How can a small protein grip a helical surface where a few hydrophobic side chains lie among many charged ones? Burying hydrophobic groups is generally favorable, whereas taking a charge out of water is costly unless it finds a partner. That is the problem posed by this target, a bacterial four helix bundle protein, for a 72-residue minibinder.

Target sequence: MNFEHLDVWKRSVKLSCEIYKSTANLKDYGFRDQLTRSALSVPSNIAEGVCRESFKEKSRFIDIARASLGEARTQIYIGDEIGYLPKGISQVWVLETKELAAMLTSLKNRFDSA

Starting binder: MSEKDRLSDSQLVRLAYLLAIAAGKTDDKEVKKIIRELRKLGKKEAMKEIRKRLKKNGAEYYISYAQKIIAQ

The two are predicted to dock like this:
């Protein structure tokens, strides 16, 4: 399985890139670094999971990727509330993190059933 | 065009960001331009235009998001 062909990986990369671009000028470096790190972890852990040999390890890294989506979604909600993120962009990102989490649940179930 | 067929300001902003993200151009000028373009359209015509732009940018998976936004 080549992770570059997985839609969940492609979309998580795209989300990470957009978060980096949209927060590049944010002056609260602590918040920016936390959010970008959480978002970056998603495609990173998907790729690492796919590259593992055992299905148990594959599933474990998919769990880590899902946890990173939860962190990012929380930080997006906070960024929206405190005015760091435009409301329109925050809503799109929240929708995407939820969809990516559902896709990862499906992928994990495939690994757990293998 | 009735109030029922008109996009709310909240819907306009969210749809504009969706299109801007899909196009890779999220600067304020581009978002405001898209808002002005969509404001002229009723919900049906806006959805048709949004589908067209999302397909052009390889972001068809965003169509369901646009549908949810317009239904609210």

All structures and binding effects here are computed, not measured. Each round makes replacements in the best design so far and is compared with it.

## Round 1

Problem: Y65V puts a small, branched valine in place of Tyr65 on binder helix 4. The starting design has no reliable pose, so the tyrosine's contacts are unknown. What happens?

Solution: The variant comes out behind in the prediction and is dropped. It also lacks a reliable pose, so contacts cannot explain why.

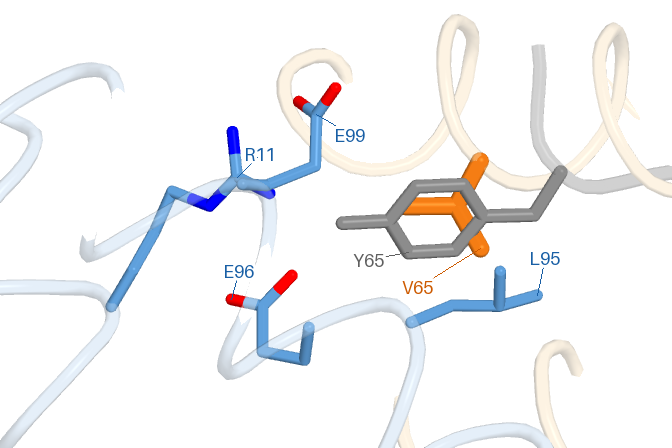
Y65V near target Arg11, Leu95, Glu96 and Glu99, with the old side chain gray, the new one orange and target residues blue. The close-ups each come from a single predicted structure, whose polar contacts are dashed; the description keeps to bonds found in a majority of the models.

## Round 2

Problem: R14A trims Arg14 on binder helix 1, whose contacts are likewise unknown, to a methyl side chain. How does the design fare?

Solution: It comes out far ahead in the prediction, and R14A is kept. The binder now has a defined pose, with its Ala14 against target Gly88. Glycine lets a neighboring helix approach closely, which probably suits alanine better than a long, charged arginine.

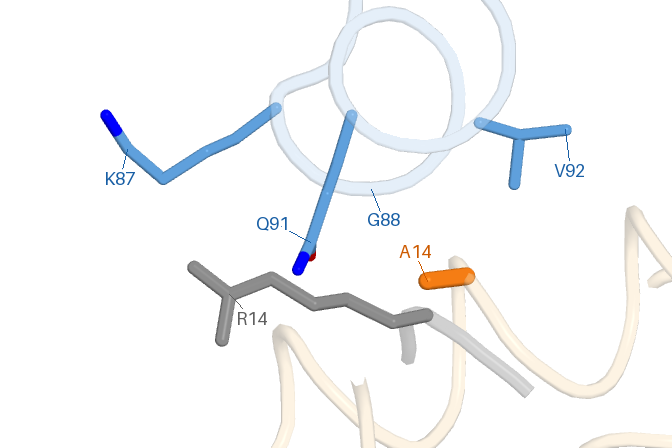
R14A beside target Lys87, Gly88, Gln91 and Val92.

## Round 3

Problem: Binder loop residue Thr26 hydrogen-bonds to target Glu18 and Lys21, and the binder's terminal Gln72 to target Gln91. Binder Tyr65 hydrogen-bonds to target Arg11 and Glu96 and lies against Leu95, Glu96 and Glu99. What do T26H, Y65V and Q72Y do?

Solution: They are predicted to be strongly deleterious and are discarded. No dependable pose remains. Lost hydrogen bonds may be responsible, but no single replacement can be blamed.

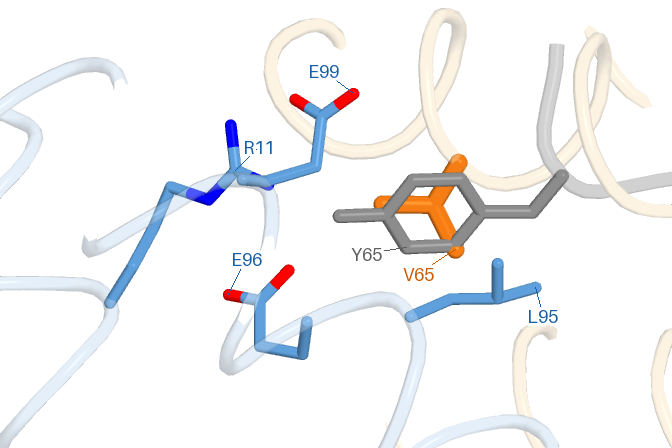
Y65V with target Arg11, Leu95, Glu96 and Glu99.

## Round 4

Problem: On binder helix 1, Ser10 grazes target Lys87, Gly88 and Gln91, while Ile21 grazes target Lys14 and Val92. Binder Ile69, on helix 4, rests on target Leu95. What follows from S10W, I21D and I69H?

Solution: This variant falls far behind in the prediction and is set aside. It cannot be placed reliably, perhaps because tryptophan crowds the interface or because two hydrophobic residues become polar.

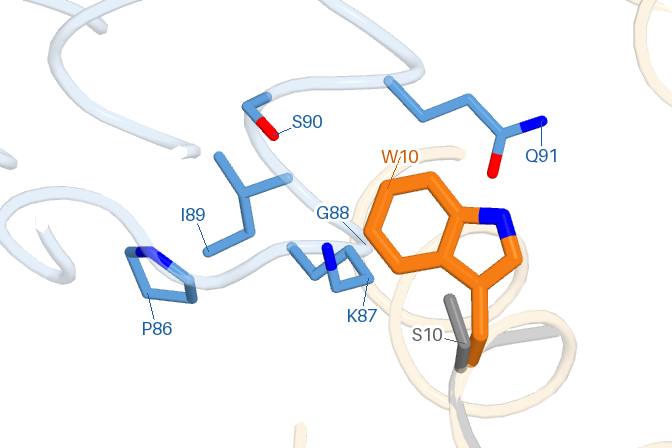
S10W laid onto the earlier design's pose, near target Lys87, Gly88 and Gln91.

## Round 5

Problem: Val13 on binder helix 1 sits against target Gly88. How does V13E, which adds a negative charge, fare?

Solution: The replacement is predicted to be beneficial and is carried forward. Binder Glu13 keeps the contact and hydrogen-bonds to the backbone of target Gly88, a likely source of the gain. Binder Ala14 also reaches target Gln91, while binder Tyr17 trades target Glu18, Val92 and Trp93 for Pro86 and Gly88.

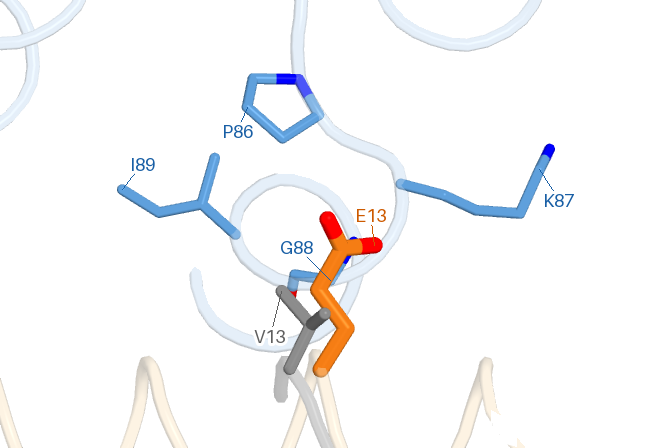
V13E beside target Pro86, Lys87, Gly88 and Ile89.

## Round 6

Problem: Binder Glu13 hydrogen-bonds to target Gly88, binder Tyr61 on helix 4 leans on target Arg11, and binder Gln72 hydrogen-bonds to target Gln91. What is the effect of E13R, Y61P and Q72I?

Solution: The prediction puts the trio far behind, and it is dropped. The pose becomes uncertain. Proline may disrupt helix 4, though the charge reversal or the loss of the glutamine could also matter.

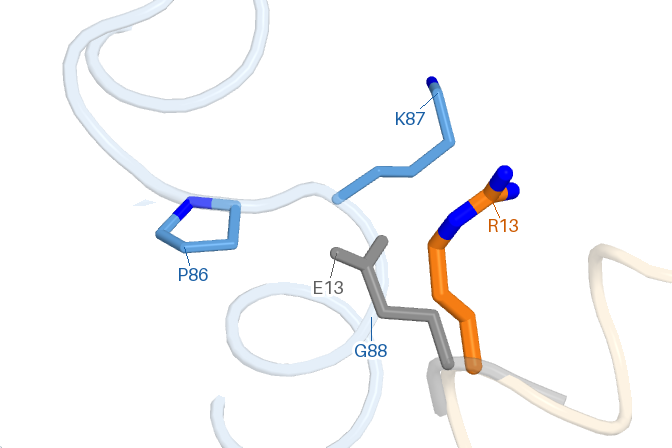
E13R near target Pro86, Lys87 and Gly88.

## Round 7

Problem: Y61T changes only binder Tyr61, the ring against target Arg11. What does threonine do here?

Solution: It is predicted to be highly deleterious, so tyrosine stays. Binder Thr61 hardly reaches target Arg11, and helix 1 contacts rearrange, with Ala14 leaving target Gln91. A broad ring probably supports the arginine side chain as a short residue cannot.

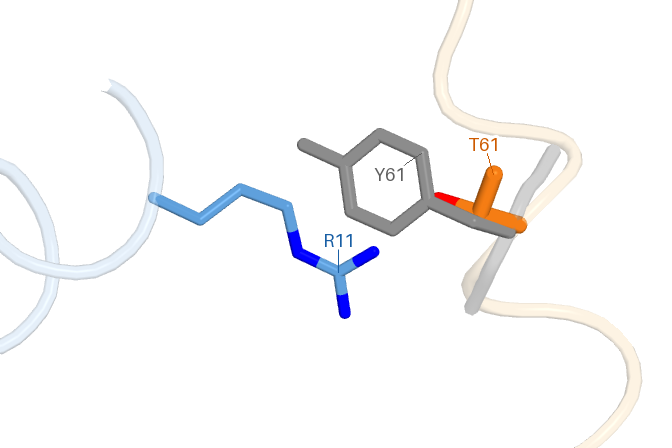
Y61T beside target Arg11.

## Round 8

Problem: Binder Ser10 brushes target Gln91, and binder Ala14 meets target Gly88 and Gln91. Binder Tyr65 hydrogen-bonds to target Arg11, Glu96 and the Leu95 backbone. How do S10D, A14R and Y65K fare?

Solution: Together they come out far behind in the prediction and are not kept. Binder Lys65 forms salt bridges with target Glu96 and Glu99 but sits near the like-charged Arg11. Binder Asp10 has no steady partner, and binder Arg14 touches target Gln91. The pose shifts, and binder Glu13 loses target Gly88. Round 2 makes the restored arginine a suspect, though it is not isolated here.

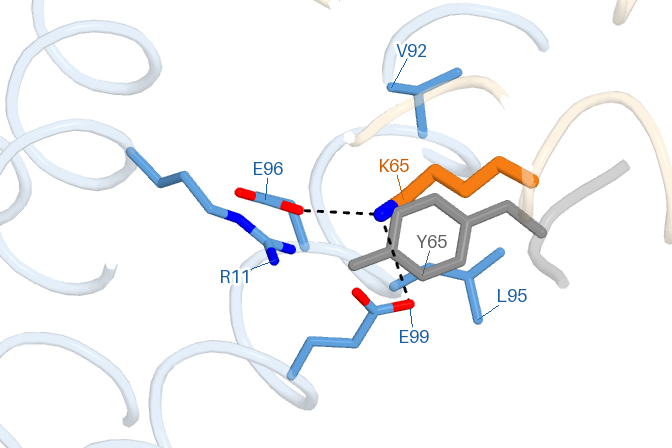
Y65K among target Arg11, Val92, Leu95, Glu96 and Glu99.

## Round 9

Problem: Leu18 on binder helix 1 contacts target Val92. What comes of L18E?

Solution: A strongly deleterious effect is predicted, and leucine remains. The variant has no convincing pose, plausibly because a carboxylate against valine loses water without gaining a polar partner.

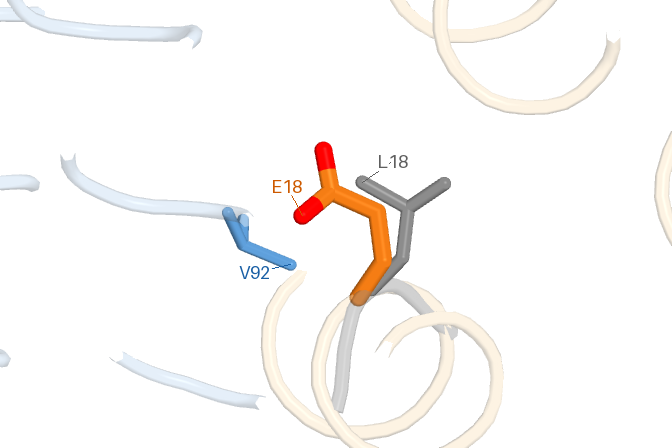
L18E laid onto the earlier design's pose, beside target Val92.

## Round 10

Problem: Binder Ser10 lightly touches target Gln91, and binder Ile69 rests on target Leu95. What do S10A and I69L change?

Solution: The pair is predicted to be roughly neutral, so the best design so far stands. Binder Leu69 touches target Leu95 and Gln91, binder Ala14 loses that glutamine, and binder Ala10 makes no lasting contact. These small changes may cancel.

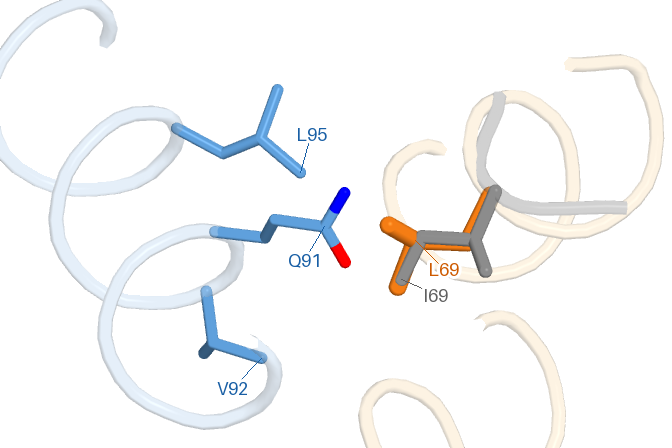
I69L with target Gln91, Val92 and Leu95.

## Round 11

Problem: Tyr17 on binder helix 1 covers target Pro86, Gly88 and Ile89, while binder Tyr65 engages target Arg11, Leu95 and Glu96. What happens with Y17L and Y65A?

Solution: The design lands far behind in the prediction and is discarded. No trustworthy pose emerges. Removing two rings probably sacrifices too much contact surface, although their shares cannot be separated.

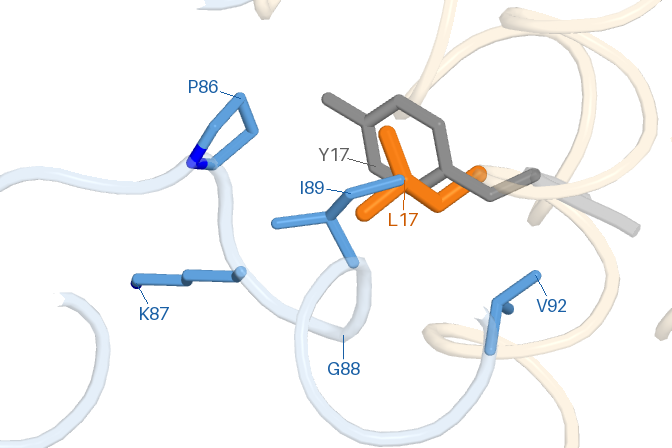
Y17L near target Pro86, Gly88, Ile89 and Val92.

## Round 12

Problem: Binder Ile21 touches target Glu18 and Val92, and its backbone hydrogen-bonds to target Lys14. Binder Tyr65 still bonds to target Arg11, Leu95 and Glu96. How do I21L and Y65V fare together?

Solution: They come out ahead in the prediction, and both are kept. Binder Leu21 nestles against target Glu18, Ile89, Val92 and Trp93, while binder Val65 retains only target Leu95. Binder Tyr61 gains target Lys14, and binder Tyr62 hydrogen-bonds to target Glu18. The wider packing may outweigh the lost hydrogen bonds; valine's own contribution is unclear.

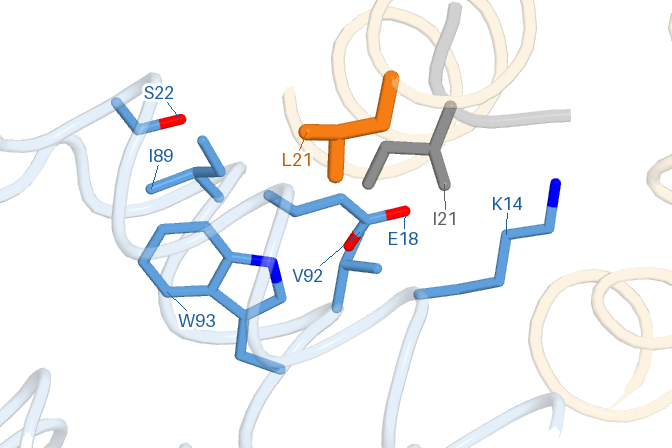
I21L among target Lys14, Glu18, Ile89, Val92 and Trp93.

## Round 13

Problem: On binder helix 4, Tyr61 lies against target Arg11 and Lys14, and Ser64 hydrogen-bonds to target Glu99. What do Y61M and S64G do?

Solution: Predicted to be severely deleterious, they are dropped. Binder Met61 keeps only target Arg11, and binder Gly64 has no stable contact. The missing ring, the lost hydrogen bond and glycine's tendency to loosen helices could all contribute.

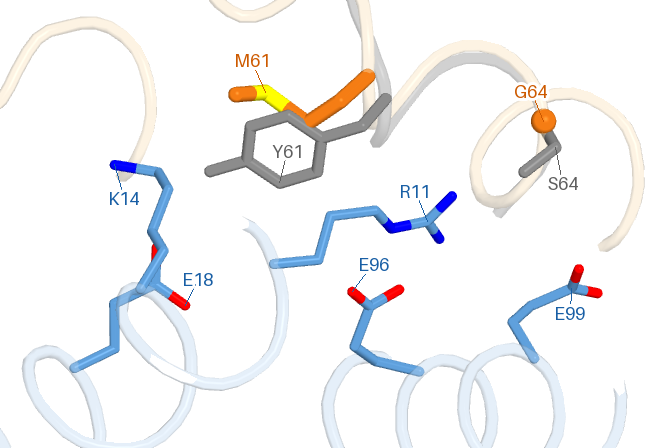
Y61M and S64G with target Arg11, Lys14, Glu18, Glu96 and Glu99.

## Round 14

Problem: Binder Leu21 contacts target Glu18, Ile89, Val92 and Trp93. Does L21I, a swap between isomers, matter?

Solution: The variant comes out behind in the prediction, so leucine stays. Binder Ile21 regains the backbone hydrogen bond to target Lys14 but misses Val92 and Trp93. This isolates a benefit of leucine, whose branch lies farther from the backbone and probably reaches the hydrophobic patch better.

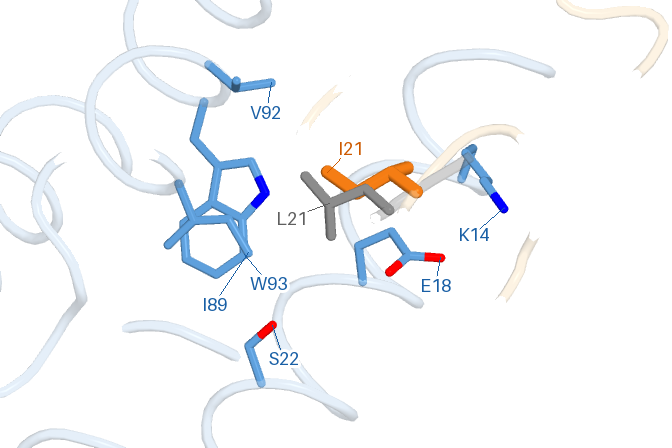
L21I among target Lys14, Glu18, Ile89, Val92 and Trp93.

## Round 15

Problem: Binder Leu21 occupies that same patch, and binder Tyr61 spans target Arg11 and Lys14. What results from L21M and Y61Q?

Solution: The combination is predicted to be deleterious and is not retained. Binder Met21 contacts target Lys14 and Glu18, leaving the hydrophobic residues. Binder Gln61 touches target Asp7 and Arg11, with a backbone hydrogen bond to the latter. These contacts apparently do not replace the lost packing.

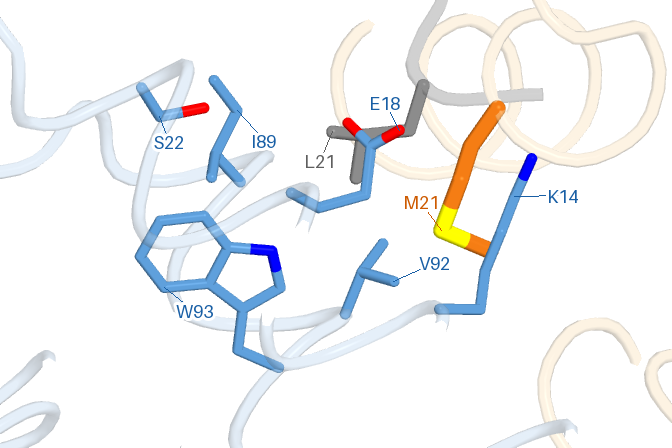
L21M near target Lys14, Glu18, Ile89, Val92 and Trp93.

## Round 16

Problem: Binder Tyr17 lies across target Pro86, Gly88 and Ile89. How does Y17I fare alone?

Solution: It falls far behind in the prediction, and tyrosine is retained. The binder can no longer be positioned with confidence. A long, flat ring seems to cover this surface better than a branched aliphatic group, consistent with round 11.

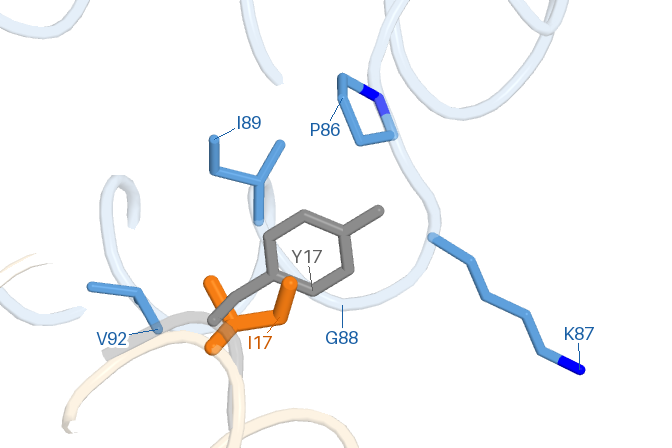
Y17I beside target Pro86, Gly88, Ile89 and Val92.

## Round 17

Problem: Binder Ser10 and Leu18 skim target Gln91 and Val92, respectively. Tyr62 on binder helix 4 hydrogen-bonds to target Glu18 and also touches Val92 and Glu96. What do S10D, L18V and Y62R do?

Solution: The set is predicted to be beneficial and is kept. Binder Arg62 forms salt bridges with target Glu18 and Glu96 while still touching Val92. Binder Asp10 meets target Lys87, and binder Val18 settles on target Val92 as binder Leu21 leaves it. Charge pairing is a plausible reason, but no replacement can take sole credit.

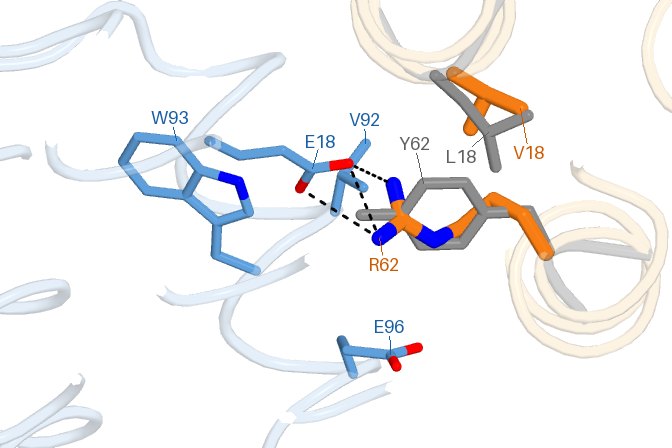
Y62R and L18V with target Glu18, Val92, Trp93 and Glu96.

## What the target wants

The best design overall comes from round 17 and is far ahead of the start in the prediction. It carries S10D, V13E, R14A, L18V, I21L, Y62R and Y65V.

Final binder: MSEKDRLSDDQLEALAYVLALAAGKTDDKEVKKIIRELRKLGKKEAMKEIRKRLKKNGAEYRISVAQKIIAQ

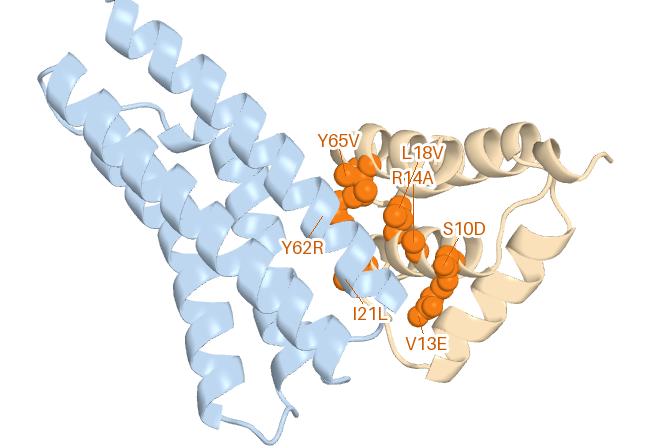
The final complex, with the target pale blue, the binder pale orange and side chains that differ from the start as orange spheres.

On binder helix 1, the predictions favor a close fit around target Gly88: a backbone hydrogen-bond partner in Glu13, a small Ala14 and an aromatic Tyr17. They also favor a hydrophobic residue at binder position 18, facing target Val92, and leucine over isoleucine at binder position 21, beside target Ile89.

On binder helix 4, they favor the Tyr61 ring against target Arg11 and Lys14. Binder Val65 and Ile69 cover target Leu95, while binder Arg62 pairs with target Glu18 and Glu96, and binder Ser64 and Lys68 with target Glu99. These latter contacts belong to the best modelled interface, but their individual benefits are not established.

The predictions argue against arginine at binder position 14, a carboxylate at 18, and exchanging the rings at 17 or 61 for smaller branched side chains. Proline and glycine in helix 4 also look unfavorable, though each appears only alongside other replacements.